# Redesigning a minibinder for a RimI-like enzyme

The target is a ribosomal protein S18 acetylase RimI-like enzyme from Bacteroidota.

Target sequence: MIVNTFLQDIDEVFALYKMASDFKKTVSGVQWPEFDRSMIETEIKENRHWKIIVDGQIACVWSITFNDPQVWEERNADPAVYIHRIATHPDFRGQKFVEQIVEWSAKFAKENEKHYVRMDTTAGNQRLADYYIRCGFTQLGPKKIADTEGLPAHYHNATMVLFQLEA

Starting binder sequence: MSEEEKRLEEEYRKAREEYEEETSKAYAWLDKNPDLSGDSPEFRAAARYLELLYRKYLAVVRRNRNYSFLQ

All structures and outcomes here come from comparing computer predictions of the interface, and none is measured.

## F43L

Replacing the binder's Phe43 with leucine makes predicted binding weaker than in the starting design. This second-helix position stays hydrophobic but loses its aromatic ring. Neither version is placed reliably on the target, so contacts cannot explain the difference.

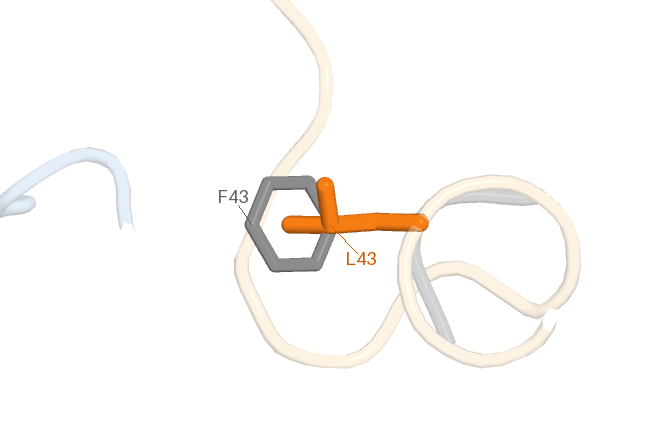
F43L, with the old binder laid onto the new pose and no target residue near enough to draw; close-ups show old side chains in gray, new ones in orange and target residues in blue. The close-ups each come from a single predicted structure, whose polar contacts are dashed; a bond that most other predictions lack is treated as absent in the text.

## Y27M and P34E

With Y27M in the first helix and P34E in the loop after it, computed binding goes down. The mutant gives up an aromatic ring and a rigid proline, but it still has no clear docking position, which leaves the cause open. The starting design stays.

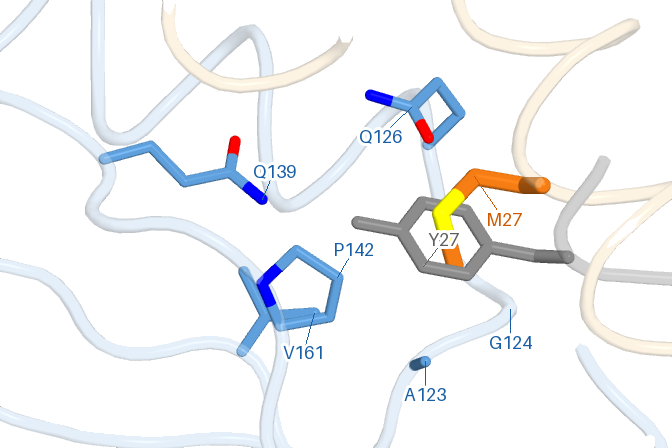
Y27M with target residues including Ala123, Gln126 and Val161.

## G38E and R62H

Together, G38E and R62H are predicted to be advantageous. The binder now has a defined placement. In its loop, Glu38 forms a salt bridge with the target's Lys143, hydrogen-bonds to the backbone of Lys144 and rests against both lysines, although the like-charged Glu73 is nearby.

His62, in the second helix, makes no consistent target contact. Glu38 is therefore the likelier contributor, though neither replacement is tested alone. Both carry forward in the best design so far.

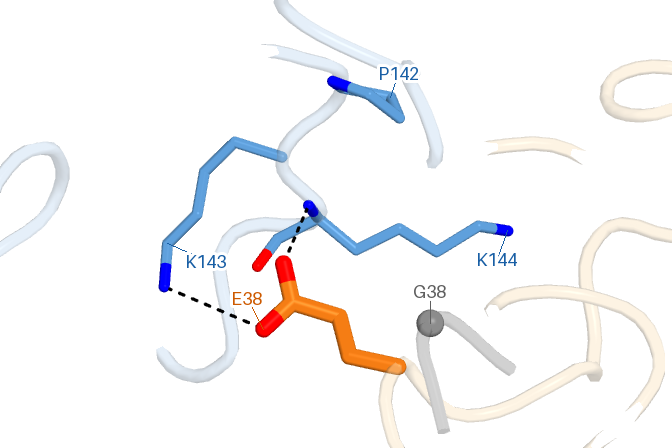
G38E beside the target's Pro142, Lys143 and Lys144.

## T23S and F43D

Predicted binding is much weaker with T23S and F43D. In the best design so far, Thr23 of the first helix touches and hydrogen-bonds to the target's Gln126, while Phe43 lies against its Pro142 and Lys144. The mutant has no dependable placement. Serine keeps a hydroxyl, so the harsher change is plausibly putting a charged aspartate where a nonpolar ring sat.

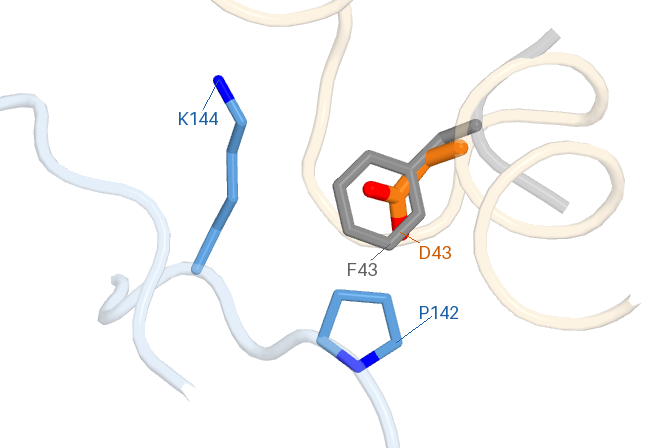
F43D laid onto the earlier pose, with the target's Pro142 and Lys144.

## R16K and Y57I

The mutant carrying R16K and Y57I is far less likely to bind, by the model. Beforehand, both binder helices meet the target's Asp130: Arg16 leans on it, close to the like-charged Arg127, and Tyr57 adds packing and a hydrogen bond. Afterward the docking is uncertain. Lysine retains the positive charge, but isoleucine cannot replace tyrosine's hydroxyl, which may account for part of the loss.

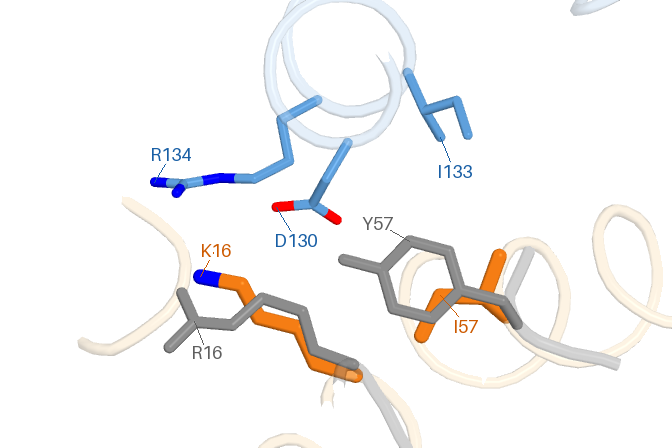
R16K and Y57I near the target's Asp130, Ile133 and Arg134.

## A47Q

A47Q is predicted to be damaging. The binder's Ala47, in the second helix, sets its methyl group against the target's Pro142. With glutamine there, the model no longer settles on a binding position. A longer, polar side chain probably fits poorly at this close, nonpolar contact.

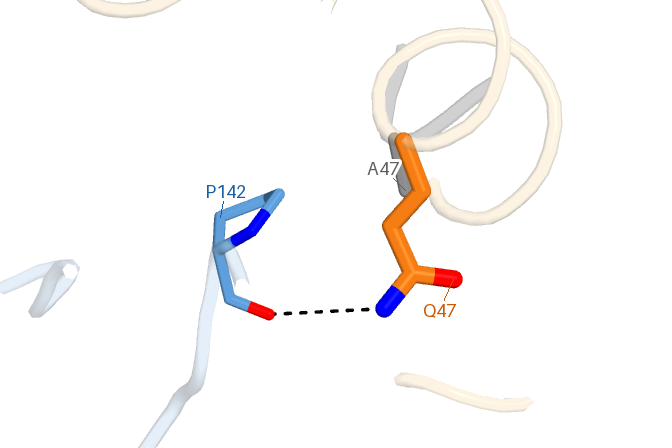
A47Q next to the target's Pro142.

## F43N and Y54R

Computed binding goes down sharply with F43N and Y54R. Both remove rings from the second helix: Phe43 covers the target's Pro142 and Lys144, and Tyr54 lies against its Ile133 and Gln139, hydrogen-bonding to the latter's backbone. The mutant cannot be placed with confidence, perhaps because polar and charged groups are poor substitutes for that aromatic packing.

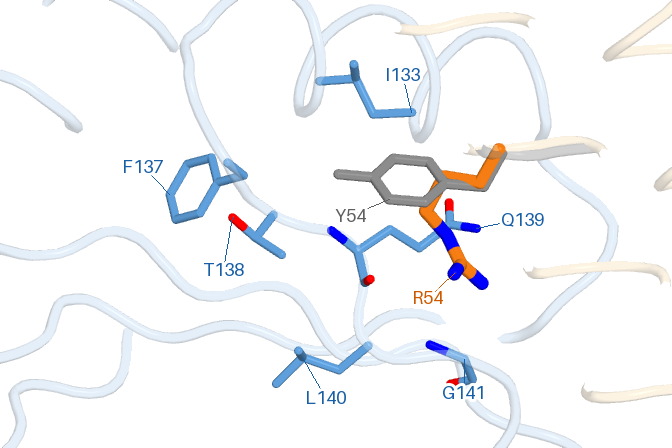
Y54R laid onto the earlier pose, with target residues including Ile133, Thr138 and Gln139.

## L36N and E38H

The loop replacements L36N and E38H weaken predicted binding. The binder's Leu36 only grazes the target's Lys144, whereas Glu38 supplies the salt bridge to Lys143. Histidine lacks the negative charge for that pairing, a possible reason the mutant's placement becomes unclear.

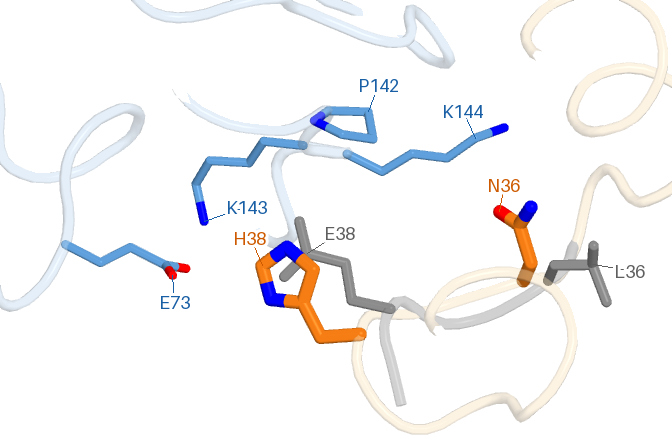
E38H and L36N with the target's Glu73, Pro142, Lys143 and Lys144.

## E38R and F43W

Combining E38R with F43W is predicted to be severely damaging, and no reliable complex emerges. Arginine might seem to suit the target's Glu73, but it also puts a positive charge where the binder's Glu38 meets two target lysines. Tryptophan may meanwhile crowd the spot Phe43 fills beside the target's Pro142. The two effects cannot be separated.

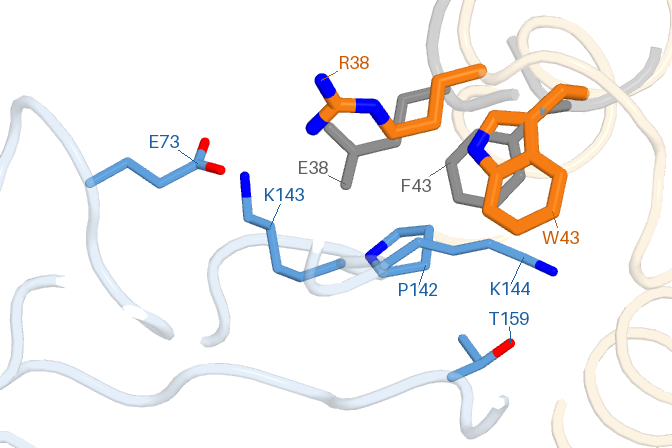
E38R and F43W laid onto the earlier pose, with target residues including Glu73, Pro142, Lys143 and Lys144.

## N33E and E38M

By the model, N33E with E38M makes the design less likely to bind. The binder's Asn33, in the loop, has only a glancing contact with the target's Lys144, and the mutant has no settled placement. Methionine cannot form Glu38's salt bridge, and a new acid elsewhere in the loop apparently does not compensate.

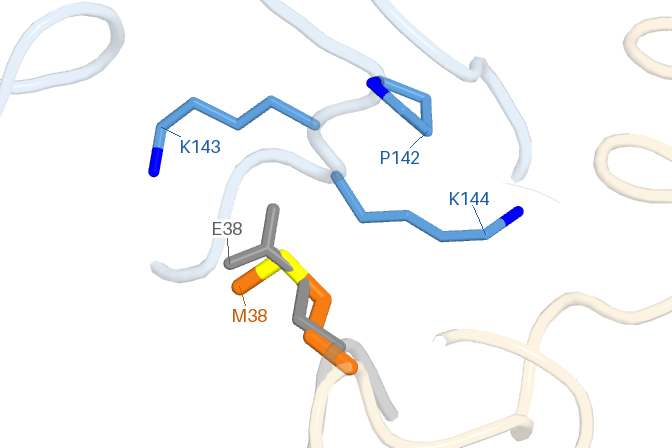
E38M beside the target's Pro142, Lys143 and Lys144.

## A28Q

A28Q is predicted to be tolerated, leaving computed binding about the same. Neither alanine nor glutamine at this first-helix position keeps in contact with the target, which probably explains the indifference. The best design so far retains Ala28.

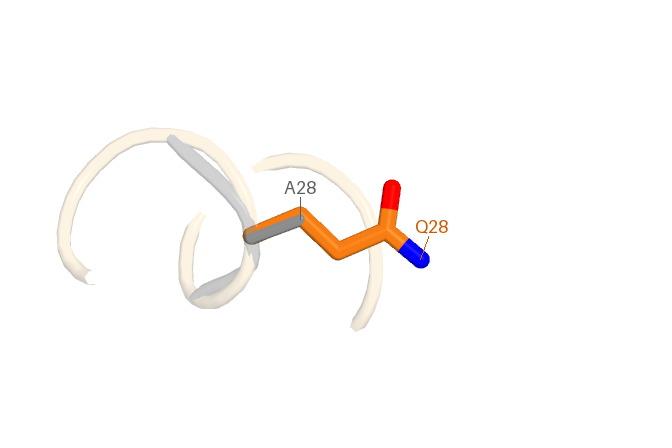
A28Q, with no target residue close enough to draw.

## Y27L

With Y27L, predicted binding is far weaker. The binder's Tyr27 reaches from the first helix across the target's Ala123, Gln126, Thr159 and Val161, whereas the leucine mutant finds no convincing position. Hydrophobic character alone seems insufficient here, since leucine lacks the ring's reach and flat face.

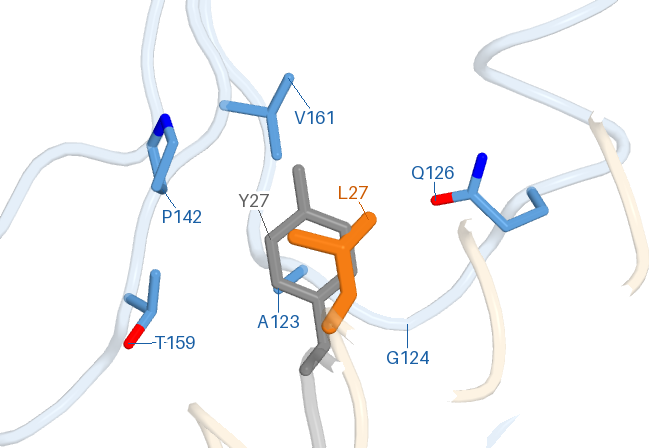
Y27L among target residues including Ala123, Gln126, Thr159 and Val161.

## Y27W and L70Q

Pairing Y27W with L70Q sends computed binding down steeply and leaves the docking unresolved. Tryptophan is aromatic but may be the wrong shape for the patch Tyr27 occupies. Leu70, in the binder's tail, only brushes the target's Arg134, so its loss is a less obvious cause, though it cannot be excluded.

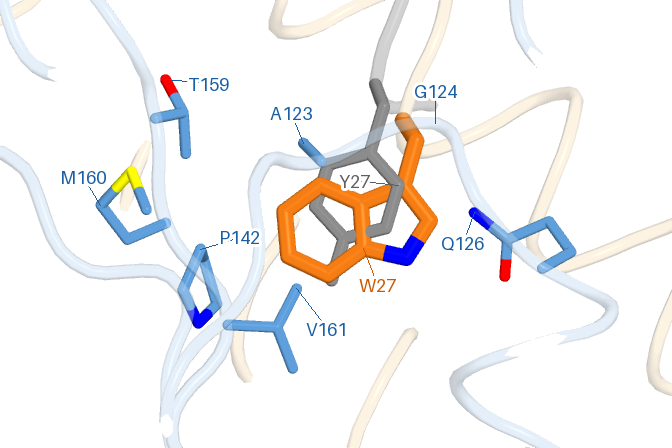
Y27W with target residues including Ala123, Thr159, Met160 and Val161.

## Y27N and P34Q

The Y27N and P34Q mutant is much less likely to bind, according to the model, and its placement is uncertain. A small, polar asparagine probably cannot cover the surface that Tyr27 does. The binder's Pro34 hydrogen-bonds through its backbone to the target's Lys144. Glutamine has the same backbone carbonyl but may hold the loop less firmly.

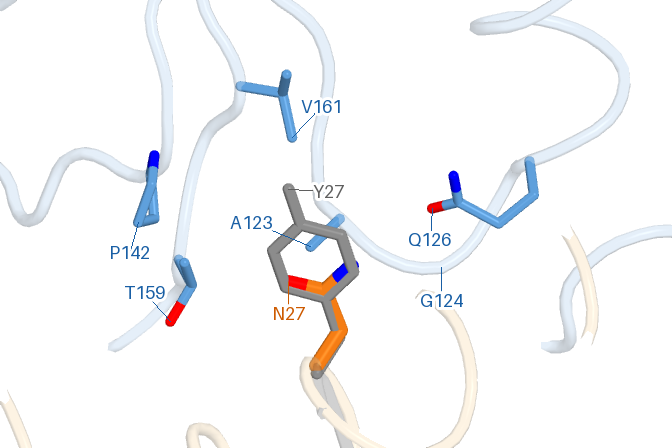
Y27N laid onto the earlier pose, with target residues including Ala123, Gln126 and Val161.

## Y19G and L36Y

Y19G and L36Y together are predicted to be highly damaging. Tyr19, in the binder's first helix, sits against the target's Ile133 and hydrogen-bonds to Gln139. Glycine removes that side chain and tends to loosen helices, while L36Y adds bulk at a marginal loop contact. Either could help explain why the mutant lacks a clear binding position.

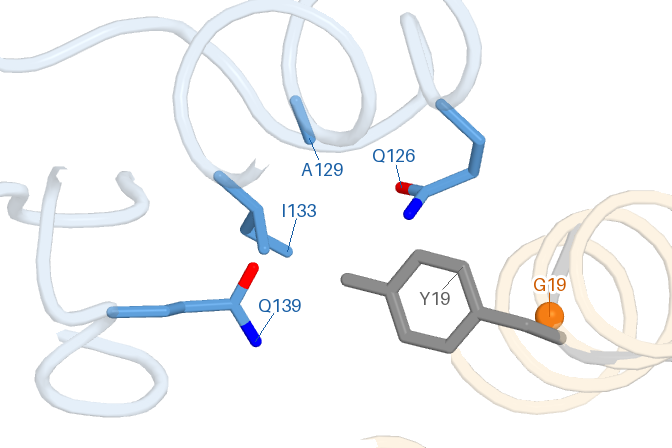
Y19G laid onto the earlier pose, with the target's Gln126, Ala129, Ile133 and Gln139.

## E20M

Predicted binding is much stronger with E20M. The binder's Glu20, in the first helix, touches the target's Gln126 but brings a negative charge close to Asp130. Methionine lies against both Gln126 and Arg127, so the gain plausibly combines relief from repulsion with better packing.

Other contacts shift too. The binder's Arg16 gains a salt bridge to Asp130, Ser24 a hydrogen bond to Gln126, and Tyr54 a contact with Thr138, while Thr23 and Tyr27 let go of Gln126. E20M joins G38E and R62H in the best design so far.

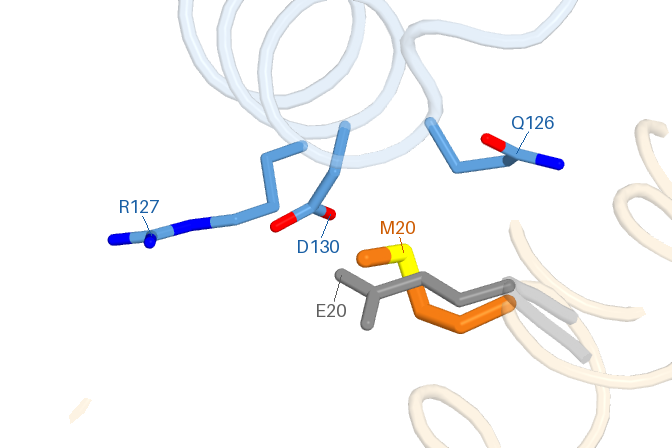
E20M beside the target's Gln126, Arg127 and Asp130.

## A47V

Computed binding goes down with A47V. Valine still touches the target's Pro142, but the binder's Ser24 loses its hydrogen bond to Gln126, and Leu70 loses contact with Arg134. The branched side chain may nudge the whole binder out of position. Taken with A47Q, this suggests little spare room around Ala47.

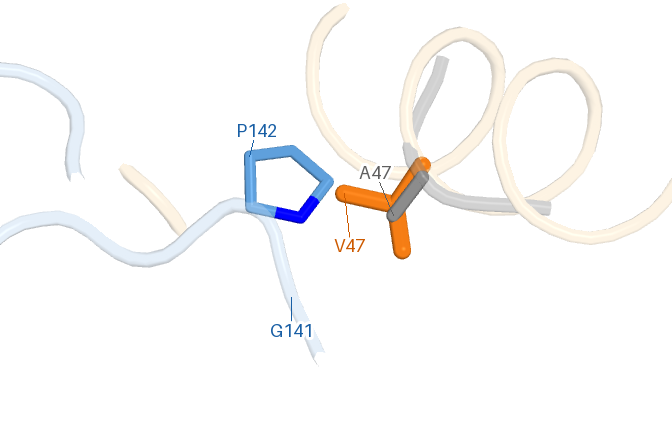
A47V next to the target's Gly141 and Pro142.

## Y19W and S24G

With Y19W and S24G, the design is more likely to bind, by the model. Trp19 gives up tyrosine's hydrogen bond to the target's Gln139 but extends its packing from Ile133 to Ala129 and Asp130. Gly24 loses serine's bond to Gln126 and has no lasting target contact.

Elsewhere, the binder's Met20 now meets Asp130 and Thr23 returns to Gln126, while Tyr54, Tyr57 and Leu70 lose contact with Thr138, Ile133 and Arg134, respectively. Broader coverage of the target's helix may outweigh these losses, though neither replacement can be credited alone. Both carry forward.

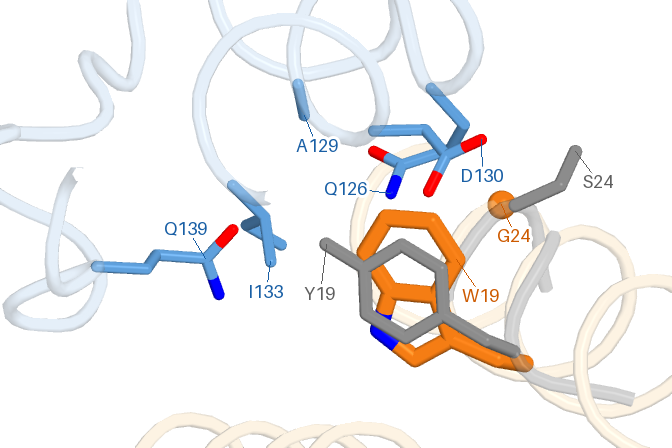
Y19W and S24G with the target's Gln126, Ala129, Asp130, Ile133 and Gln139.

## D31V and Y54R

D31V with Y54R makes predicted binding far weaker. In the binder's first helix, Asp31 scarcely reaches the target's Thr159, whereas Val31 rests on Ala123. Arg54 lies against the target's Thr138 and Leu140, abandoning tyrosine's packing with Ile133 and Gln139 and its bond to the Gln139 backbone.

The binder's Tyr27 and Leu30 pick up Pro142, and Thr23 trades packing for a hydrogen bond at Gln126, but Tyr57 no longer packs against Asp130. The new contacts apparently cannot make up for the old. Both mutants containing Y54R fare very poorly, which points to Tyr54 without isolating it.

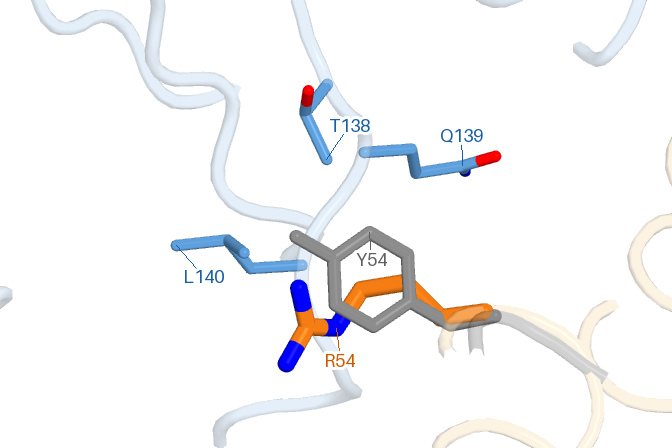
Y54R, with the old binder laid onto the new pose, near the target's Thr138, Gln139 and Leu140.

## The final design

The best design overall carries Y19W, E20M, S24G, G38E and R62H. Its predicted binding is far stronger than the starting design's, and its interface is modelled with confidence.

Final binder sequence: MSEEEKRLEEEYRKAREEWMEETGKAYAWLDKNPDLSEDSPEFRAAARYLELLYRKYLAVVHRNRNYSFLQ

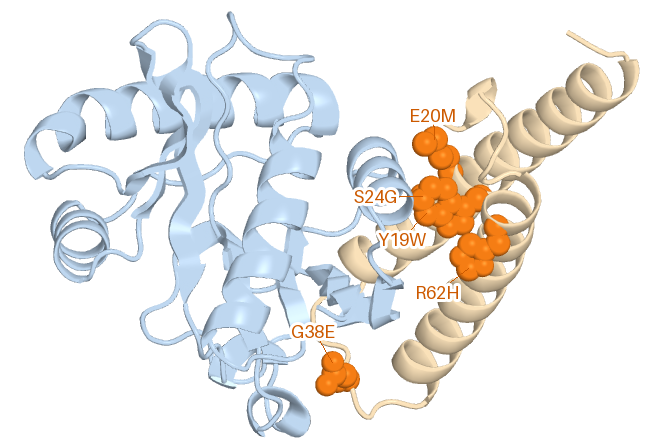
The whole final complex, with the target in pale blue, the binder in pale orange and side chains that differ from the start as orange spheres.

## What this target wants from a binder

Along the target's helix from Gln126 to Ile133, the predictions favor broad, largely nonpolar packing from the binder's Met20 and Trp19. Methionine in place of an acid at position 20 is the clearest single gain, while tryptophan's support comes only in combination with Gly24. The target's Asp130 is suited by a positive partner, Arg16, and a hydrogen-bond donor, Tyr57.

Across the target's strands and neighboring loops, the predictions favor keeping the binder's Tyr27 against Ala123 and Val161, and Tyr54 against Gln139 and its backbone. The target's Pro142 takes a nonpolar cluster of Phe43, a small Ala47 and Leu50. In the binder's loop, an acidic Glu38 pairs with Lys143, and both Glu38 and the backbone of Pro34 hydrogen-bond to Lys144.

The predictions disfavor a negative charge facing the target's Asp130, extra bulk at binder position 47, and mutants that remove the acid at 38 or exchange the rings at 27, 43, 54 or 57. Because many of those replacements come in pairs, the firmest guidance on the docked binder concerns positions 20, 27 and 47.